# Reshaping a minibinder against a putative bacterial transcriptional regulator

The target, a putative bacterial transcriptional regulator or one domain of it: MPARSRDETRGSQLLKGVLDMLLLALIAEQPRYGYQMVEELGRRGLHLVSEGSIYPVLARLERAGYVQGYFEPSPQGPPRKYYRTLPHGQQVLHRWVDEWHRFARGVDAVVAGQPAVGTAVPASGRGDSAPDPAIAFRGGVSR

The starting binder, 65 residues long: GDLTYDEMDDRFTALSHRWHNHMRRAKRLGGGRRAARLYRMARRVSRVMARLVANTHAQLARQAQ

At the site, the target's Phe71, Arg80 and Lys81 lie on strands, beside a loop carrying Pro78 and Pro79 and helices carrying Tyr35, Glu51, Tyr55, Glu62 and Arg63. The binder meets it with two helices.

All structures here are computed, and their implications for binding are estimates that no experiment has checked. Each variant alters the parent, the best binder so far, and is compared with it.

## Tryptophan in place of Tyr5, aspartate in place of Phe12, glycine in place of Ser46

Which way does predicted affinity move with these replacements? Sharply downward.

In the parent, Tyr5 hydrogen-bonds to the target's Glu62 and Lys81, Phe12 nestles among its Phe71, Pro79, Arg80 and Lys81, and Ser46 touches its Pro78. The variant cannot be placed reliably. A charge at position 12 is a plausible cause, but the three effects are entangled.

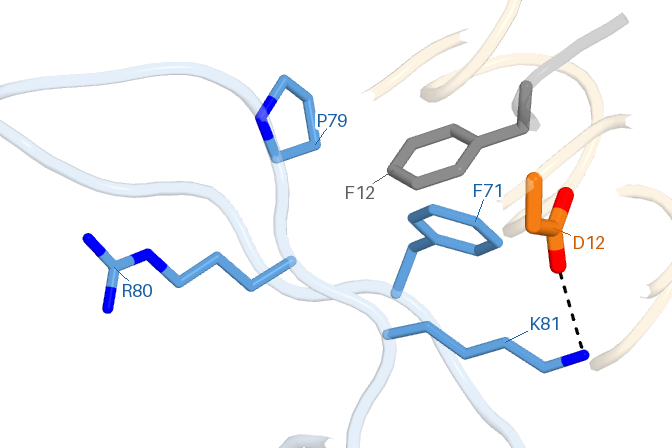
Aspartate in place of Phe12 near the target's Phe71, Pro79, Arg80 and Lys81, with the old side chain gray, the new orange and target residues blue. Each close-up shows one of several predicted models, with close polar atoms joined by dashes; the description keeps to bonds found in a majority of the models.

## Isoleucine in place of His17

Would this variant bind less well than the parent? No, it is predicted to bind better.

His17, on the first helix, has no lasting target contact. Isoleucine rests against the target's Glu51 and Tyr55, and the binder's His20 gains a hydrogen bond to that glutamate. A branched hydrocarbon probably suits the tyrosine ring. This variant becomes the parent.

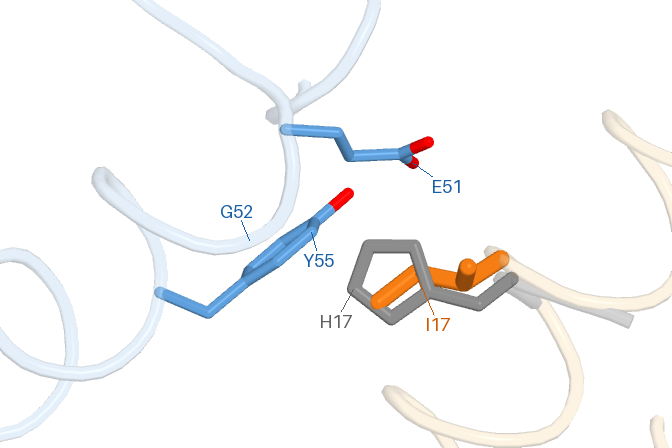
Isoleucine in place of His17, old binder overlaid on the new pose, with the target's Glu51, Gly52 and Tyr55.

## Alanine in place of Met8

Is modeled binding worse or better with alanine here? Neither; it is about the same.

Met8, on the first helix, leans on the target's Phe71, and alanine falls short of it. That contact seems dispensable. The parent keeps methionine.

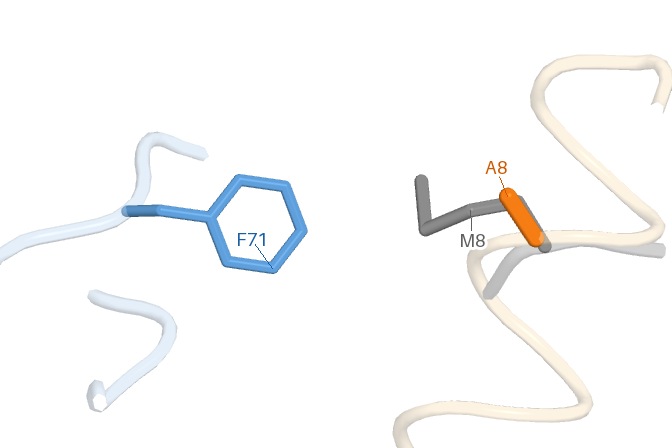
Alanine in place of Met8, with the target's Phe71.

## Methionine in place of Thr13, serine in place of Trp19, leucine in place of Met49

In which direction is affinity expected to go? Far downward.

The parent's Thr13 touches the target's Tyr55, while Trp19 and Met49 meet the proline loop from separate helices. No dependable complex emerges for the variant. Losing tryptophan's broad ring against the target's Pro78 may matter, though it is not tested alone.

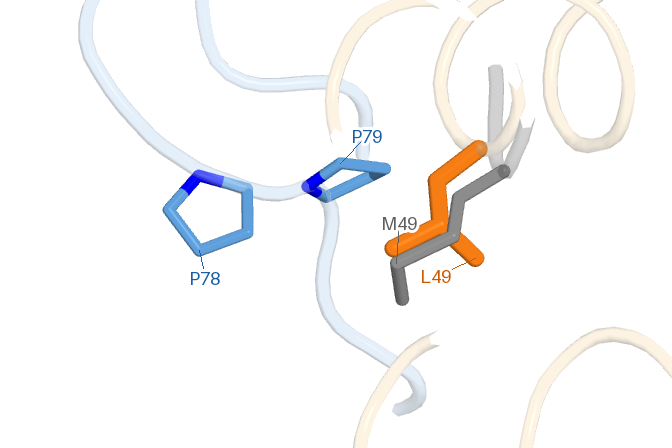
Leucine in place of Met49, with the target's Pro78 and Pro79.

## Lysine in place of Tyr5, glutamine in place of Asp9, leucine in place of Phe12

Is this variant expected to bind less well than the parent? Yes, much less well.

All three original residues contact the target's Lys81: Tyr5 by a hydrogen bond, Asp9 by a salt bridge and Phe12 by packing. Changing them together plausibly strips that lysine of its partners, and the binder's position becomes uncertain.

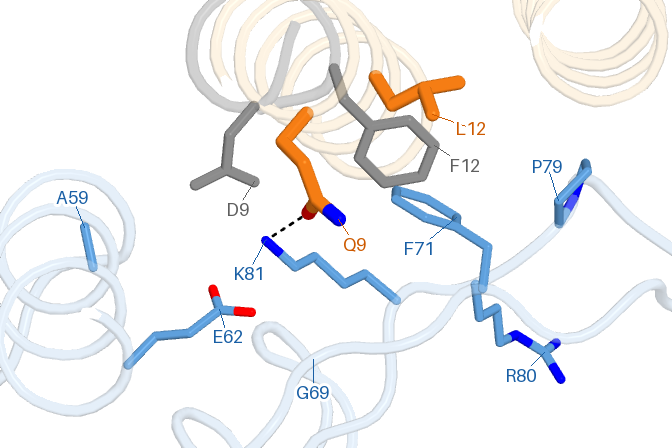
Leucine in place of Phe12 and glutamine in place of Asp9, with target residues including Glu62, Phe71 and Lys81.

## Aspartate in place of Phe12

Is predicted binding worse or better with this replacement alone? Much worse.

Phenylalanine lies against the target's Phe71 and Pro79 and alongside its Arg80 and Lys81. With aspartate, no convincing docking remains. Despite the positive neighbors, a small, water-loving carboxylate apparently cannot substitute for the ring. This replacement could by itself account for the first variant's result.

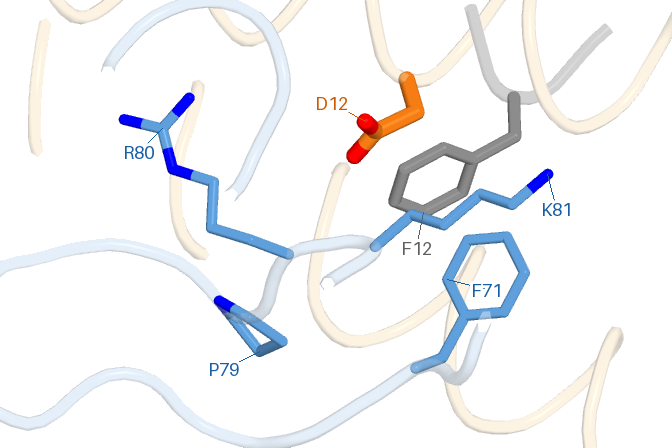
Aspartate in place of Phe12, with the target's Phe71, Pro79, Arg80 and Lys81.

## Phenylalanine in place of Tyr5

Which way does computed affinity move when this hydroxyl goes? Downward.

Tyr5 hydrogen-bonds to the target's Glu62 and Lys81, whereas phenylalanine holds no persistent contact. The hydroxyl, able both to donate and to accept, probably ties the ring to this charged pair. A new hydrogen bond from the binder's Arg24 to the target's Tyr35 does not compensate.

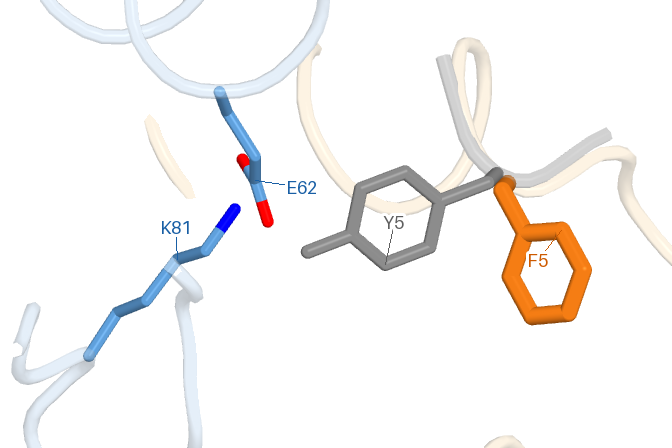
Phenylalanine in place of Tyr5, with the target's Glu62 and Lys81.

## Asparagine in place of Asp9, leucine in place of Phe12, isoleucine in place of Val53

Would these replacements weaken predicted binding? Yes, greatly.

Asparagine removes the charge that pairs with the target's Lys81. The other two reshape side chains that meet its Phe71 and Pro79 from both binder helices. The model finds no trustworthy arrangement; leucine at position 12 is again a suspect, but is not isolated.

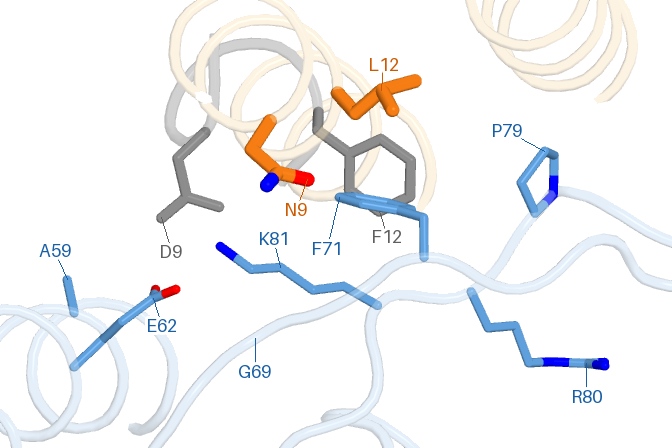
Leucine in place of Phe12 and asparagine in place of Asp9, with target residues including Phe71, Pro79 and Lys81.

## Arginine in place of Asp9, isoleucine in place of Phe12, tryptophan in place of His20

Is binding expected to be worse or better? Far worse.

Arginine brings positive charge toward the target's Lys81, isoleucine removes the ring beside its Phe71, and tryptophan enlarges a residue that touches its Tyr35 and hydrogen-bonds to its Glu51. Any could contribute, and the complex is too uncertain to say which.

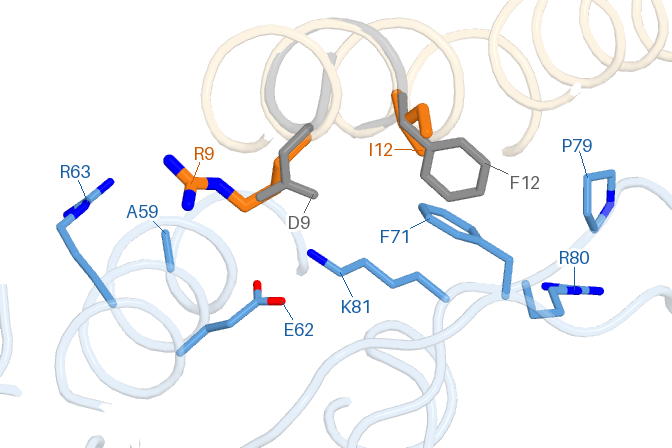
Isoleucine in place of Phe12 and arginine in place of Asp9, overlaid on the parent's pose, with target residues including Glu62, Phe71 and Lys81.

## Tyrosine in place of Met49

Where does predicted affinity go with tyrosine here? Down.

Met49, on the second helix, covers the target's Pro78 and Pro79. Tyrosine touches the target's Ser74 and Pro79 and hydrogen-bonds to the backbone of its Glu72 and Arg80. However, the binder shifts: Thr13 and Ile17 leave the target's Tyr55, and His20 leaves its Tyr35. Accommodating the ring seems to cost more than the new contacts return. Methionine stays.

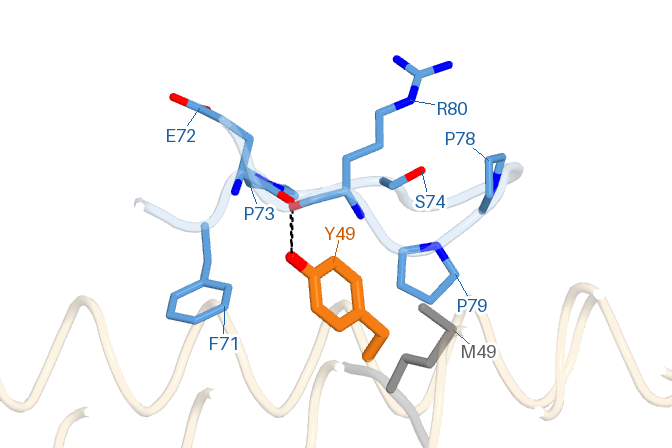
Tyrosine in place of Met49, with target residues including Glu72, Ser74, Pro78, Pro79 and Arg80.

## Leucine in place of Val53

Would the leucine variant bind less well than the parent? Yes, according to the prediction.

Like valine, leucine reaches from the second helix to the target's Phe71 and Pro79, and it adds Pro73. The binder's Tyr5 and Asp9 also gain packing, but Phe12 loses touch with the target's Lys81. Extra bulk may unsettle the fit, though the contacts do not clearly explain the decline.

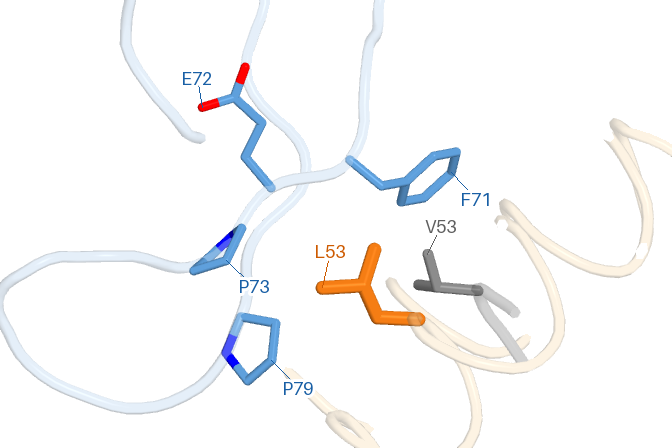
Leucine in place of Val53, with the target's Phe71, Glu72, Pro73 and Pro79.

## Histidine in place of Tyr5, serine in place of Trp19, tyrosine in place of Val53

Is computed binding worse or better with this set? Worse by a wide margin.

The variant gives up the hydroxyl at the target's Glu62 and Lys81, removes the ring on its Pro78, and adds bulk facing its Phe71 and Pro79. It settles into no credible complex. The single replacements at positions 5 and 53 suggest that several costs may combine.

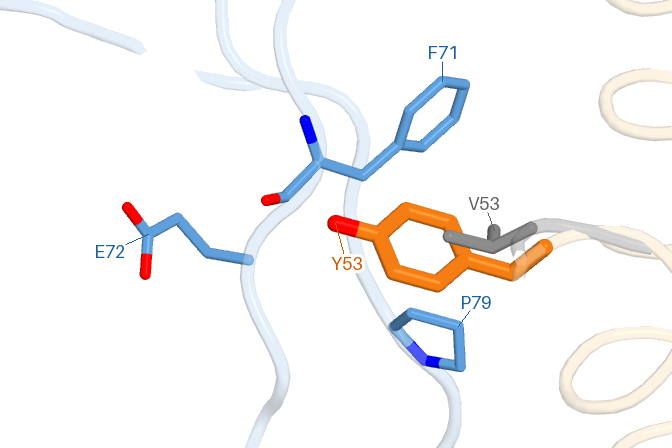
Tyrosine in place of Val53, overlaid on the parent's pose, with the target's Phe71, Glu72 and Pro79.

## Serine in place of Asp6, methionine in place of Phe12, phenylalanine in place of His20

Which way does modeled affinity move? Steeply downward.

Serine cannot make Asp6's salt bridge to the target's Arg63, nor phenylalanine His20's hydrogen bond to its Glu51. Methionine keeps position 12 nonpolar but lacks a flat face. The binding geometry is unresolved, and blame cannot be divided.

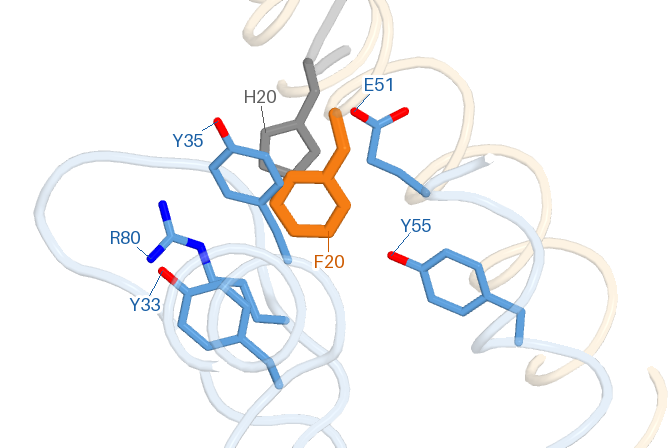
Phenylalanine in place of His20, with the target's Tyr33, Tyr35, Glu51, Tyr55 and Arg80.

## Tyrosine in place of Phe12, serine in place of Thr13, serine in place of Ala50

Would this variant bind less well than the parent? No, better binding is predicted.

Tyr12 keeps a ring against the target's Phe71 and Lys81 and adds hydrogen bonds to the backbone of its Pro79 and Lys81. Ser13 still touches the target's Tyr55, and the binder's Ser16 gains hydrogen bonds to that tyrosine and to the target's Glu51. Ser50 only grazes the target's Pro79, which alanine rested against, and the binder's Met49 loses that proline.

Keeping the ring while pairing backbone groups is an attractive explanation, but no replacement is isolated. All three carry forward.

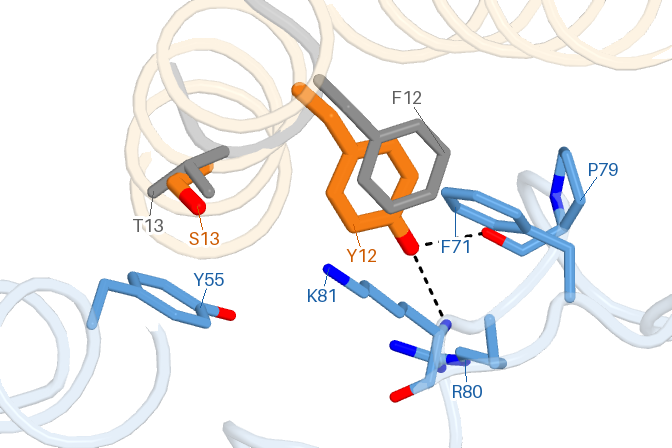
Tyrosine in place of Phe12 and serine in place of Thr13, with the target's Tyr55, Phe71, Pro79, Arg80 and Lys81.

## Serine in place of Asp9, tryptophan in place of Ser16, isoleucine in place of Thr56

Is predicted binding worse or better with these three? Better.

Asp9 pairs with the target's Lys81 but sits near its like-charged Glu62. Serine holds the lysine by a hydrogen bond without that repulsion. Trp16 spreads across the target's Tyr33, Tyr35, Pro78 and Arg80, apparently filling space that serine leaves open, and retains a hydrogen bond to its Tyr55. Ile56 reaches the target's Phe71, where threonine has no regular contact.

The target's Glu51 loses the binder's residues 16, 17 and 20 but gains a salt bridge to Arg24. Credit belongs to the set, which becomes the parent.

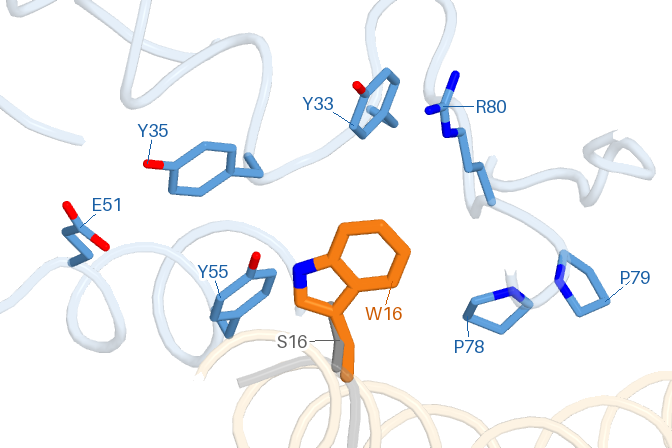
Tryptophan in place of Ser16, with target residues including Tyr33, Tyr35, Tyr55, Pro78 and Arg80.

## Tyrosine in place of Ser9, glutamate in place of Arg24, threonine in place of Ile56

In which direction does predicted affinity move? Strongly downward.

Tyr9 trades serine's hydrogen bond to the target's Lys81 for bonds to its Tyr83 and Tyr55 backbone, and touches its Ala59, Lys81 and Tyr83. Glu24 forfeits the salt bridge to the target's Glu51, and Thr56 loses its Phe71. Those losses may outweigh tyrosine's gains, or the large ring may itself fit poorly. None carries forward.

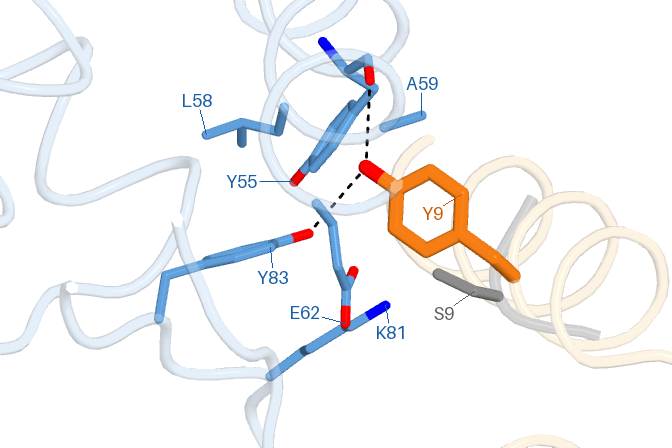
Tyrosine in place of Ser9, with target residues including Tyr55, Ala59, Lys81 and Tyr83.

## Leucine in place of Met49

Would the leucine variant bind less well than the parent? No, it is predicted to bind about as well.

Both side chains rest on the target's Pro78, although the binder's Trp16 loses that proline and its hydrogen bond to the target's Tyr55. A medium-sized nonpolar residue appears sufficient. This hints that leucine is not the culprit in its earlier combination, though the parent differs. Methionine stays.

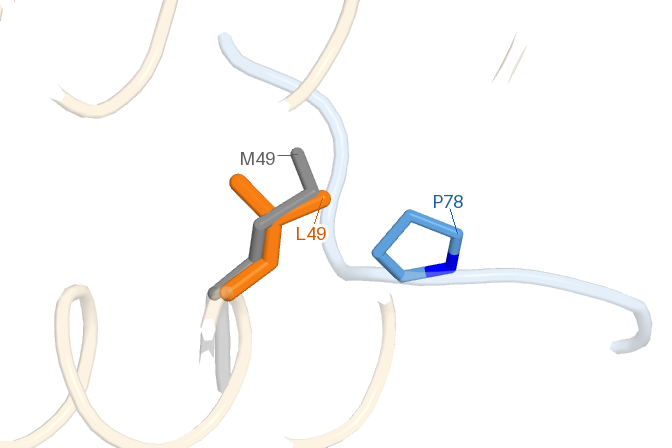
Leucine in place of Met49, with the target's Pro78.

## What this target wants from a binder

The best design overall carries Ser9, Tyr12, Ser13, Trp16, Ile17, Ser50 and Ile56. Its interface is modeled with confidence, and it is predicted to bind far better than the start.

Its sequence: GDLTYDEMSDRYSALWIRWHNHMRRAKRLGGGRRAARLYRMARRVSRVMSRLVANIHAQLARQAQ

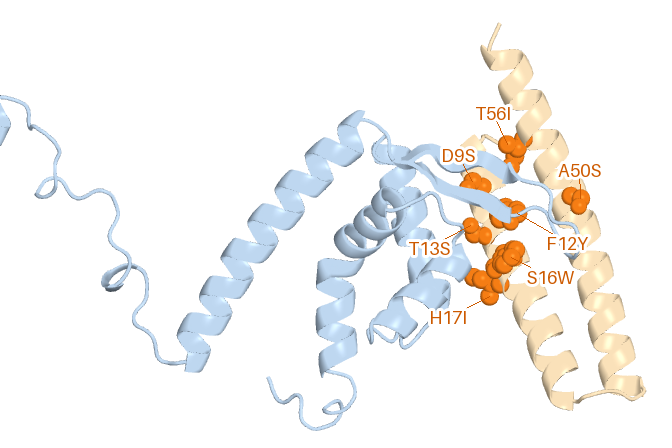
The whole final complex, target pale blue and binder pale orange, with side chains that differ from the start as orange spheres.

The predictions favor an aromatic ring at binder position 12, against the target's Phe71, Pro79 and Lys81. Tyrosine there also bonds to the backbone. They favor a hydroxyl-bearing ring at position 5 for the target's Glu62 and Lys81, isoleucine at 17 for its Tyr55, compact valine at 53, and methionine or leucine at 49 for its Pro78.

With support only from combined replacements, they also favor small, neutral serine at binder position 9, broad tryptophans at 16 and 19, and isoleucine at 56. The best model keeps salt bridges from the binder's Asp6 and Arg24 to the target's Arg63 and Glu51, respectively.

The predictions argue against aspartate or, less directly, any of the other nonaromatic residues tried at binder position 12, against removing the hydroxyl at 5, and against extra bulk at 49 or 53, even when it brings new contacts.